The target was a nucleotidyltransferase family protein from Coriobacteriia, represented by a sequence that may be just one of its domains.

The site centered on a helix presenting the hydrophobic L79, I82 and L83, followed by G86, T87, E90 and R91. K78 and T80 sat at its start, and alongside lay a strand running from V97 to D101, with E104 just beyond.

Target sequence: MANSFESSLGGHVGPKDLTDTLGHRASRVLGIGELRQIIVPLARRRRIASVSIFGSYARGEADADSDIDILVDRGGGKLTRILGLGTEVERATGKTVDIYDISELMPGPFREAVLREKFDL

The starting design, a helical minibinder of 68 residues: MSERGQAIFRLVQRLLQQAGMPLDASEELEDRVEDLLELVARPDFDDAEVRAKVDGLRAFIERRRAAQ

A model of the two together, with the target as the first chain:
């Protein structure tokens, strides 16, 4: 079930026909350095002590449609602090953000997997 | 927070983003969101109570947007 490669073998066919993108961040995978530069300052403004990513971005497996999975330790206080961070990251990246505080993760295999795979920013 | 609670947290996040409404747009908005998040952070929250608060939050957001 293989597709032909005839158009990709022309050598002089450029990528000119893919110019209509919805937005440069929303249409591509963000790099870890870029995520750090966006997320860490926003977290600091909300006095969030630590922020990590997990899931496909932490595993290096993200695609353009992947959510950004964020784990924080807000160090106490109201959940509204992390909700505001999530909305700001979504606004800045054009990506859907799933944000969790470590104190709100139920004990169990999901919590253990998140903590094992997280990448601190 | 249960998986159900996290789903409600994401719903609130979506509602505020779609409305273009920062959490500190009014004290009532912040209070409504805080009450809802405290409720869903509990492992034993009542679905009917959560639904009522979500509906109230939606109605509040729509009233503020209509005033623009």
């Amino acid at each position: 079930m293989a597709n032909s490669f005839e158009s990709s073998l022309g050598g002089h066919v450029g990528p000119k026909d893919l110019t209509d993108t919805l937005g440069h961040r929303a249409s591509r995978v963000l790099g870890i350095g870029e995520l750090r530069q966006i997320i860490v300052p926003l977290a600091r403004r909300r006095r969030i002590a630590s922020v990590s990513i997990f899931g496909s971005y932490a595993r290096g497996e993200a695609d353009a449609d992947s959510d950004i999975d964020i784990l924080v330790d807000r160090g106490g206080g109201k959940l509204t602090r992390i909700l505001g961070l999530g909305t700001e990251v979504e606004r800045a990246t054009g990506k859907t953000v799933d944000i969790y505080d470590i104190s709100e993760l139920m004990p169990g295999p999901f919590r253990e997997a998140v903590l094992r795979e997280k990448f601190d920013l | 927070m249960s998986e159900r609670g996290q789903a409600i947290f994401r719903l609130v996040q979506r509602l505020l983003q779609q409305a273009g409404m920062p959490l500190d747009a009014s004290e009532e908005l912040e209070d409504r969101v805080e009450d809802l998040l405290e409720l869903v952070a509990r492992p034993d929250f009542d679905d009917a109570e959560v639904r009522a608060k979500v509906d109230g939050l939606r109605a509040f957001i729509e009233r503020r947007r209509a005033a623009q």

All structures and binding outcomes here were computed, and none was measured. Each round mutated the working design, meaning the best binder so far, and was compared with it.

## Round 1: M1K/L16Y/L23T

The binder's M1 lay against target E104, sharing a backbone hydrogen bond. L16, on the first helix, grazed target L83, and L23, in the following loop, rested on target T80. The triple mutation was predicted to impair binding severely. No reliable complex emerged, leaving it unclear which of these more polar replacements mattered.

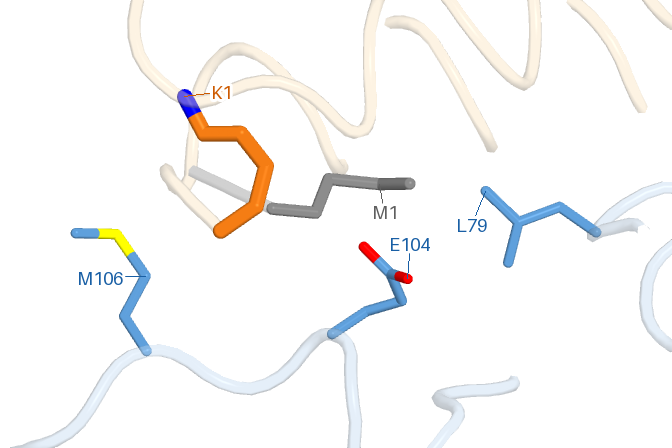
M1K overlaid on the earlier pose near target L79, E104 and M106, with the old side chain gray, the new one orange and target residues blue. In every panel, a dashed line is a polar contact in that particular model; the description keeps to bonds found in a majority of the models.

## Round 2: F9L/L16F

This pair shrank F9, which nestled against target I82, L83 and I99, and enlarged L16 at the edge of target L83. Predicted affinity fell sharply. Without a trustworthy pose, crowding by the new ring at position 16 was only a guess.

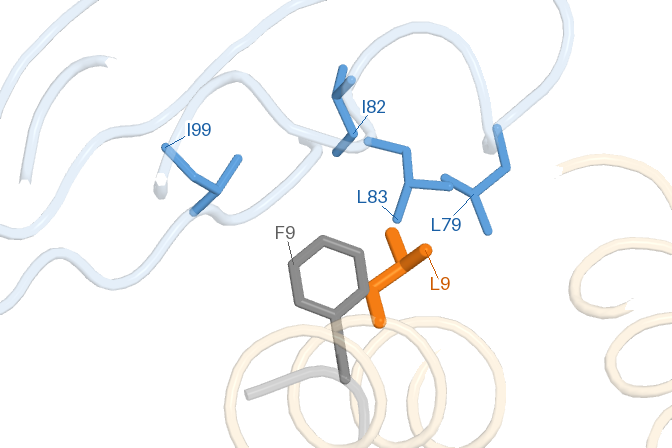
F9L beside target L79, I82, L83 and I99.

## Round 3: L16P/E34D

L16, with its light touch on target L83, became proline, while E34, salt-bridged from the second helix to target K78, was shortened. The modelled interaction got much weaker, and its geometry was uncertain. Proline cannot donate a backbone hydrogen bond, so it may have disrupted the first helix.

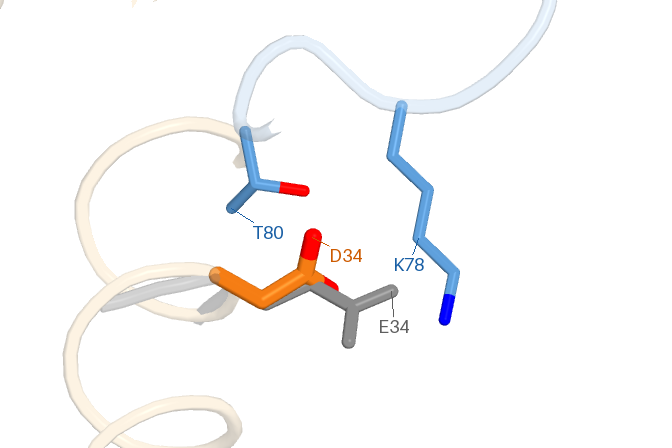
E34D overlaid on the earlier pose near target K78 and T80.

## Round 4: M1R/Q6V/E34H

M1 bordered target E104, and E34 paired with target K78. Q6, on the first helix, hydrogen-bonded to the backbone of target I99 and leaned on Y100. Replacing all three brought a large drop in predicted affinity, with no dependable pose. Valine could not supply Q6's hydrogen bond and histidine lacked E34's charge, but neither effect was isolated.

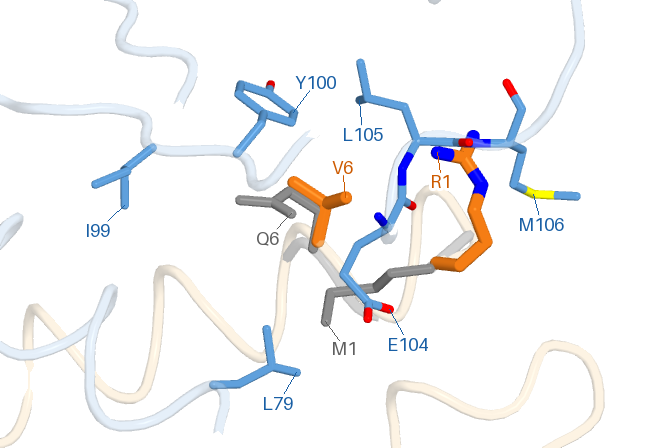
M1R and Q6V overlaid on the earlier pose near target L79, I99, Y100 and E104.

## Round 5: F9M/R10W/R14W

Methionine replaced F9 against target I82, L83 and I99. Tryptophans replaced R10 and R14, which formed salt bridges from the first helix to target D98 and E90, respectively. These mutations were predicted to impair binding greatly. The complex could not be placed reliably; bulky neutral rings were plausibly poor partners for the acidic residues.

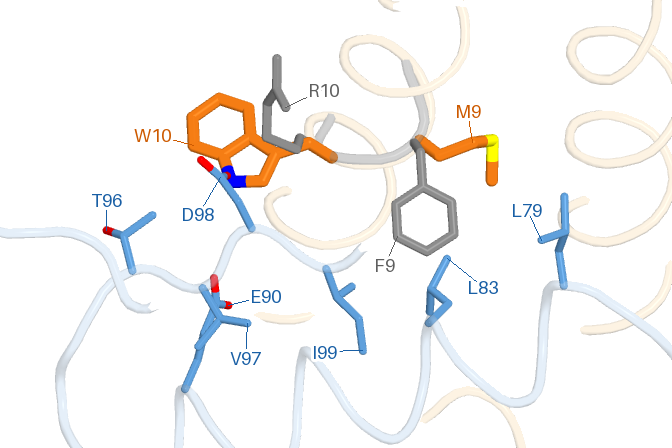
R10W and F9M overlaid on the earlier pose near target L83, E90, D98 and I99.

## Round 6: R10K/V12F/L23Y

R10, the partner of target D98, became lysine. Aromatic rings replaced V12 and L23, which touched target L83 and T80, respectively. The modelled interaction weakened substantially, and no convincing arrangement was found. Since lysine kept the charge, added bulk against the target helix was one possible cause.

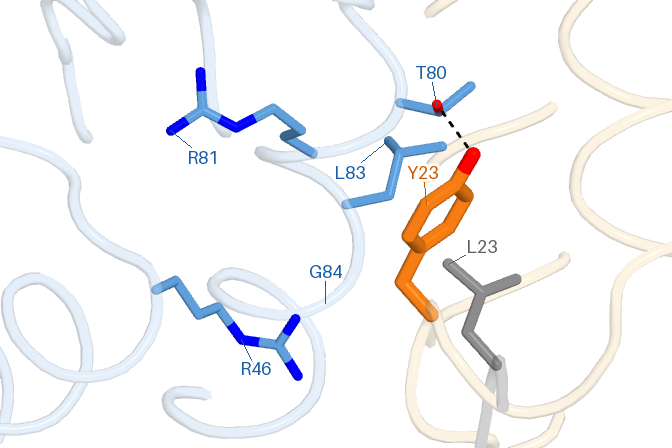
L23Y near target R46, T80, L83 and G84.

## Round 7: Q6N/R10Q

Both positions faced the target strand, Q6 contacting I99 and Y100, and R10 pairing with D98. Predicted affinity decreased steeply. N6 still touched target Y100 but lost the hydrogen bond to I99, and Q10 only brushed D98. A shorter reach and a missing charge probably loosened this edge together.

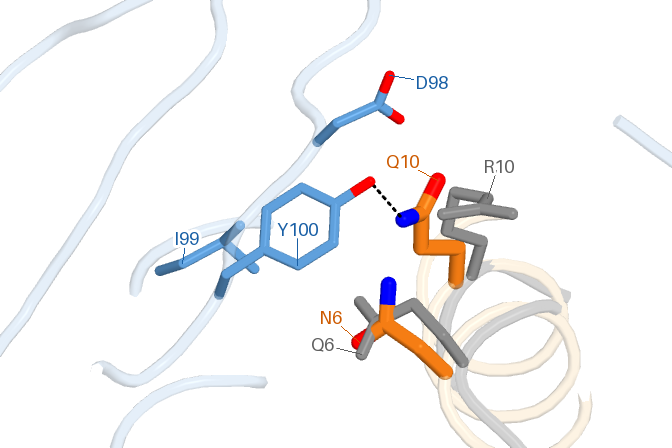
R10Q and Q6N by target D98, I99 and Y100, with the old binder overlaid on the new pose.

## Round 8: F9Y/R14F

F9 gained a hydroxyl amid target I82, L83 and I99, and phenylalanine replaced R14 opposite target E90. The modelled interaction became far weaker. No credible pose was available to explain it, though burying a hydroxyl and giving up a salt bridge could each have been costly.

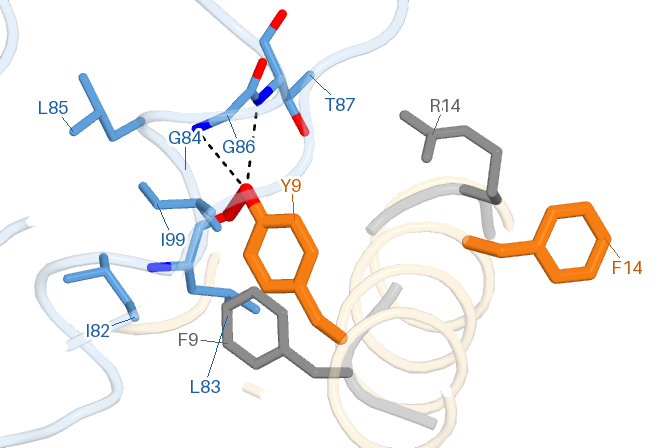
F9Y and R14F with target I82, L83, G86, T87 and I99.

## Round 9: Q17N/E34D

Each side chain lost one carbon: Q17, on the first helix, had skimmed target E90 and R91, while E34 had paired with target K78. The pair was predicted to improve binding greatly and became the working design.

N17 settled against target T87 and R91, hydrogen-bonding to E90 and the backbone of T87. D34 kept the salt bridge. The shorter amide at position 17 apparently fitted the target helix better, although the mutations were not tested separately. D34's success here also pointed toward proline as the trouble in round 3.

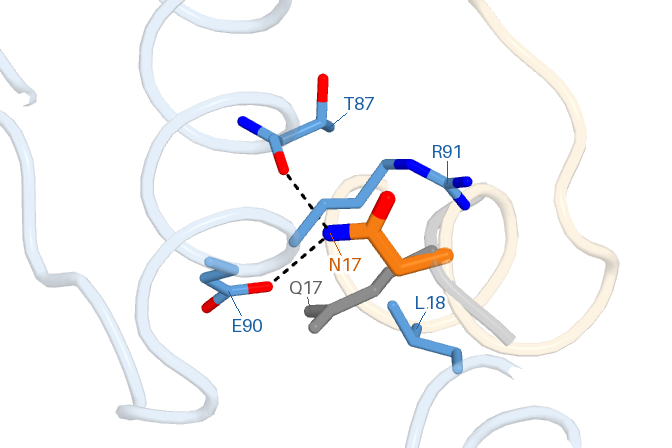
Q17N by target L18, T87, E90 and R91, with the old binder overlaid on the new pose.

## Round 10: Q6W/F9L

Tryptophan replaced Q6, which contacted target Y100 and the I99 backbone, while leucine replaced F9 against target I82, L83 and I99. Predicted affinity increased, and both mutations were carried forward.

W6 gave up the hydrogen bond but spread across target I82, Y100, E104 and L105. L9 retained target I82 and L83, and the binder's M1 reached target L79. The broad ring may have more than repaid the smaller side chain at position 9, a compensation unavailable in round 2.

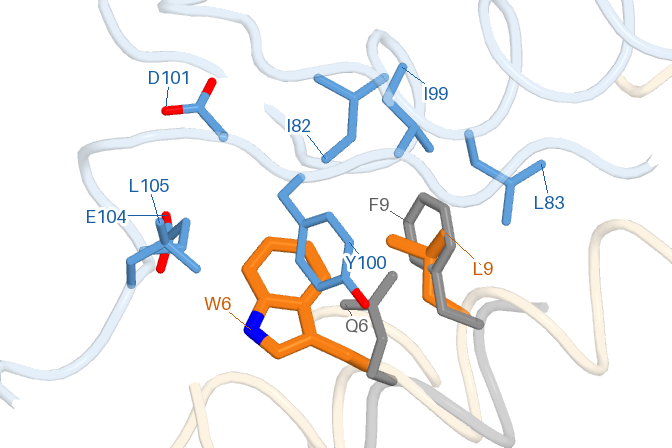
Q6W and F9L among target I82, L83, I99, Y100, E104 and L105.

## Round 11: R10E/R14H/D34K

These positions formed salt bridges with target D98, E90 and K78, respectively, and R10 now also hydrogen-bonded to target Y100. The mutations were predicted to weaken binding drastically. The pose was unresolved, but the charge reversals at 10 and 34 would have set like charges face to face.

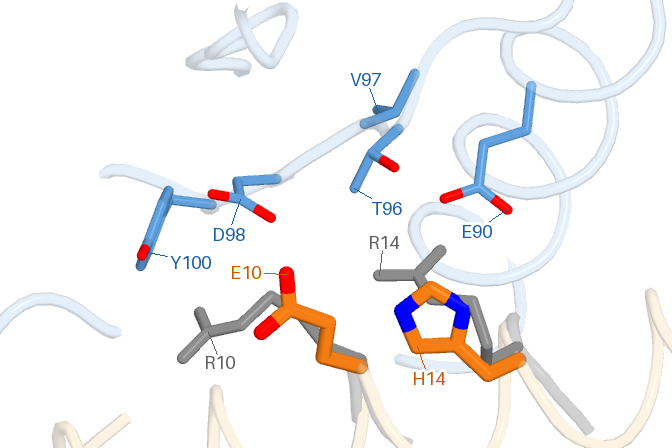
R10E and R14H overlaid on the earlier pose near target E90, D98 and Y100.

## Round 12: L9I/Q13Y/N17W

L9 touched target I82 and L83. Q13 lay over target G86 and T87, hydrogen-bonding to E90 and the V97 backbone, and N17 bonded to target T87, E90 and R91. Predicted affinity dropped heavily, with no reliable complex. Large rings probably could not reproduce the close polar fit of the two amides.

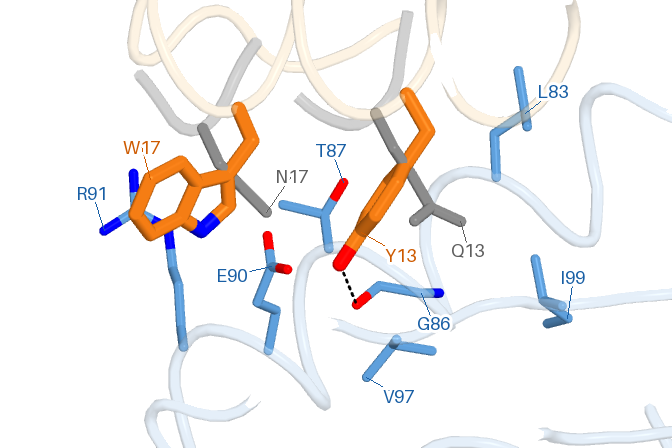
Q13Y and N17W near target G86, T87, E90, R91 and V97.

## Round 13: M1L/P22N/L23R

M1 contacted target L79 and the E104 backbone. In the binder's loop, P22 grazed target R91 and L23 rested on target T80. The modelled interaction got considerably weaker. No firm pose showed why, although a looser loop or an arginine near target R46 might have contributed.

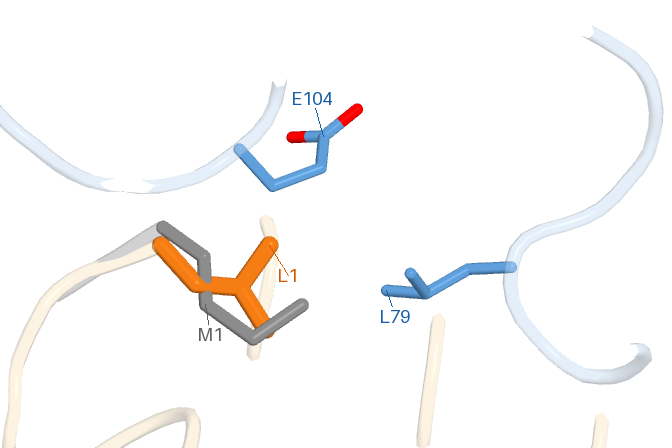
M1L beside target L79 and E104.

## Round 14: W6Q/N17Q

This round restored two starting residues, removing W6 from target I82, Y100, E104 and L105, and N17 from target T87, E90 and R91. A large decrease in predicted affinity followed. Q6 recovered its bond to the target I99 backbone, but Q17 scarcely reached E90, and the binder's L9 lost target I82. The regained bond apparently could not offset the losses.

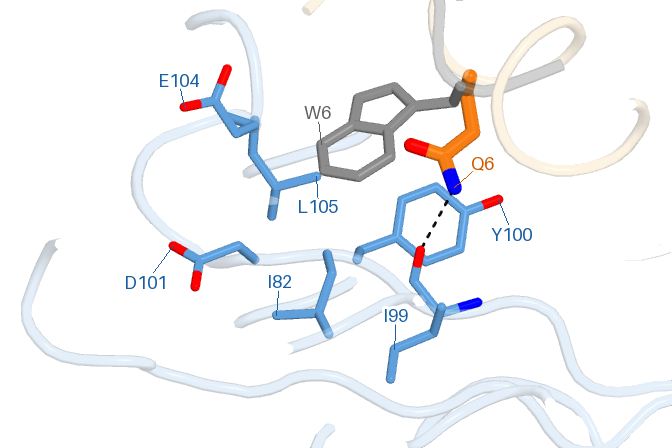
W6Q among target I82, I99, Y100, E104 and L105.

## Round 15: L9N/R10N

Asparagines replaced L9, against target I82 and L83, and R10, bonded to target D98 and Y100. The change was predicted to impair binding strongly. N9 made only glancing contacts, while N10 found the target I99 backbone but formed no salt bridge. Scattered new contacts elsewhere seemingly did not replace the hydrophobic fit and charge pairing.

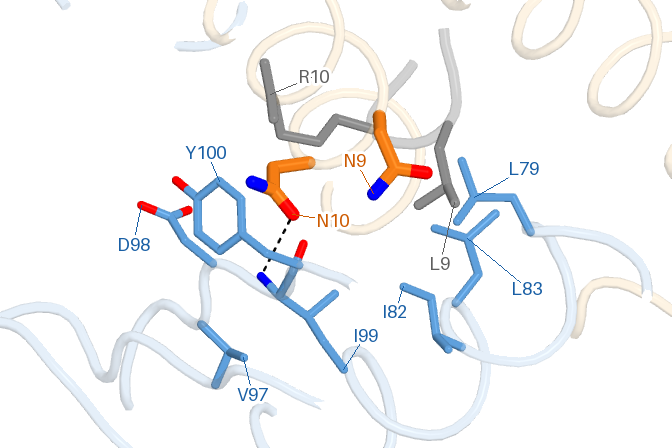
R10N and L9N near target I82, L83, D98, I99 and Y100.

## Round 16: M1F/R14Q

M1 touched target L79 and the E104 backbone, and R14 paired with target E90. The modelled interaction was much weaker after this swap. F1 preserved methionine's contacts, but Q14 had no stable partner, and the binder's L9 and L37 both lost target L83. Either the missing charge or a shift caused by the ring could have been responsible.

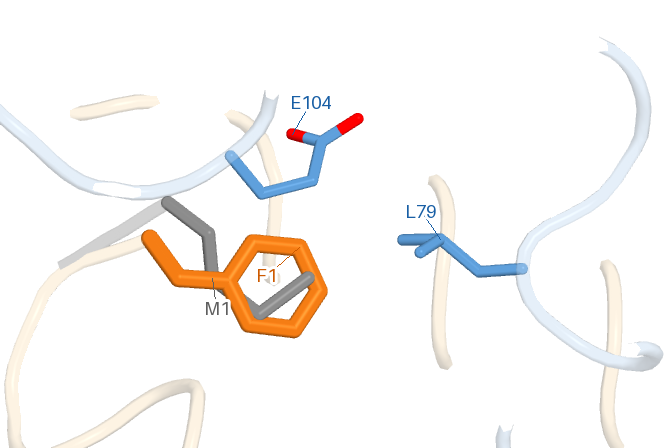
M1F beside target L79 and E104.

## Round 17: M21I/L23V/D34Q

In the binder's loop, M21 had no lasting target contact and L23 touched target T80. On the second helix, D34 paired with target K78. The modelled interaction got stronger, making this the working design.

I21 remained out of contact, while V23 reached target L83 as well as T80. Q34 traded the salt bridge for hydrogen bonds to the backbone of target L79 and T80. The binder's D24 also paired with target R46, and its E30 bonded to target T80. Closer seating at the start of the target helix likely helped, though no single mutation could be credited.

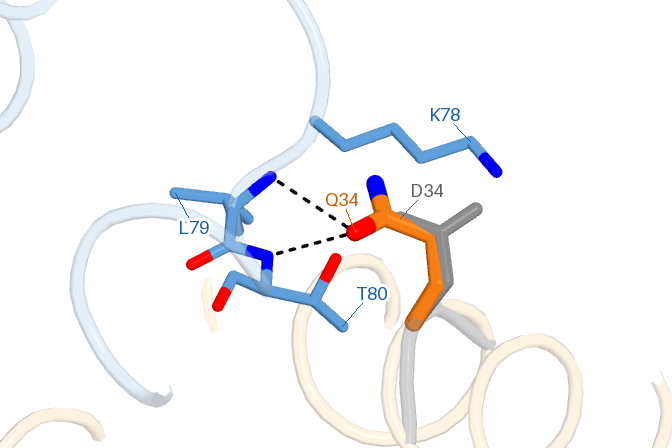
D34Q by target K78, L79 and T80, with the old binder overlaid on the new pose.

## Round 18: R14E/L37I

R14 by now lacked a persistent target contact, whereas L37, on the second helix, covered target L79, T80 and L83. Predicted affinity decreased markedly. I37 lost target L83, the binder's L9 lost target I82 and L83, and E14 found no partner. Isoleucine's different branching may have unsettled the hydrophobic contacts, and glutamate may have been repelled by target E90.

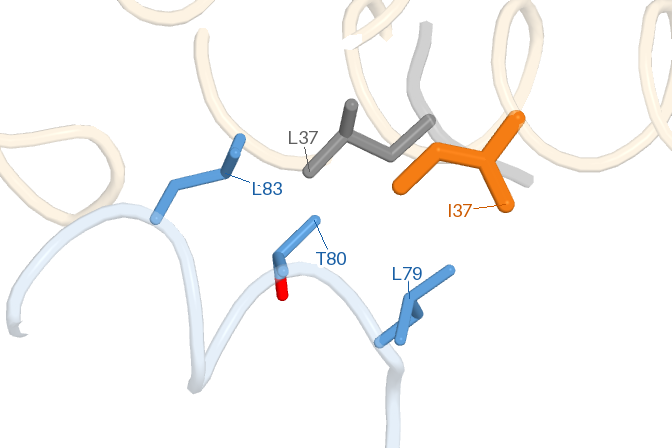
L37I against target L79, T80 and L83.

## Round 19: W6R/N17Q/Q34E

W6 covered target I82, Y100, E104 and L105; N17 engaged target L18, T87, E90 and R91; and Q34 bonded to the backbone of target L79 and T80. The combination was predicted to impair binding, so it was dropped.

R6 formed a salt bridge with target D98 and bonded to the I99 backbone, and E34 kept glutamine's backbone bonds. However, Q17 made only faint contact, and the binder's L9 lost target I82 and L83. The new polar contacts may have offset part of the loss, but apparently not all.

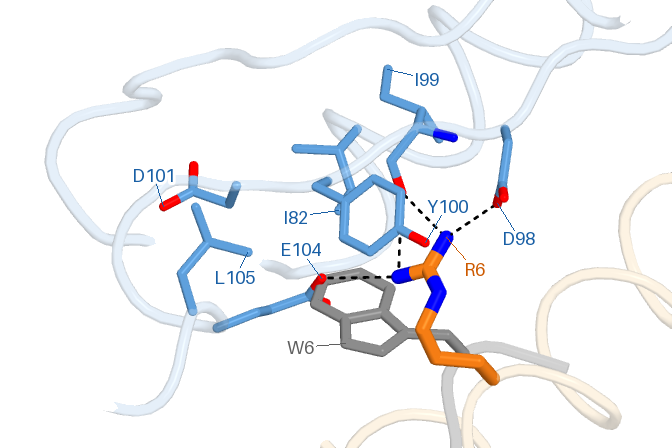
W6R among target I82, D98, I99, Y100, E104 and L105.

## The design and its target

The best design came from round 17 and carried Q6W/F9L/Q17N/M21I/L23V/E34Q relative to the start. Its predicted affinity was far higher, and its interface was modelled with confidence.

Final sequence: MSERGWAILRLVQRLLNQAGIPVDASEELEDRVQDLLELVARPDFDDAEVRAKVDGLRAFIERRRAAQ

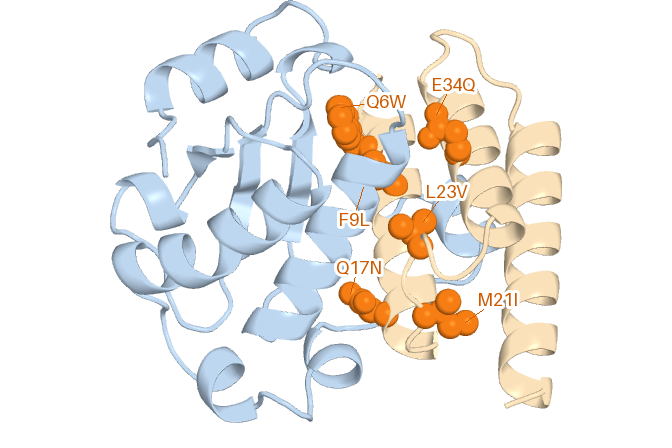
The final complex, with the target pale blue, the binder pale orange and side chains that differ from the start as orange spheres.

The predictions favored hydrophobic cover over target L79, I82 and L83, supplied by the binder's L9, V12, V23 and L37, with M1 and a broad tryptophan at position 6 extending toward target E104. Several variants with weaker predicted binding lost contact with target I82 or L83.

Around that patch, they favored well-fitted polar groups: arginine at binder position 10 for target D98, glutamine at 13 for target E90 and the V97 backbone, and the short asparagine at 17 for target T87 and E90. Position 34 accommodated an acid facing target K78, or glutamine bonded to the backbone of target L79 and T80. The binder's third helix also touched target F5, S8 and L9, but was never mutated.

The predictions disfavored variants with proline in the first helix, a polar residue at 9, bulky rings at 12, 13, 16 or 17, like charges facing each other, or a replacement for R10 or R14, even though R14 ended without a stable contact. Because every round combined mutations, these preferences remained inferences about individual positions.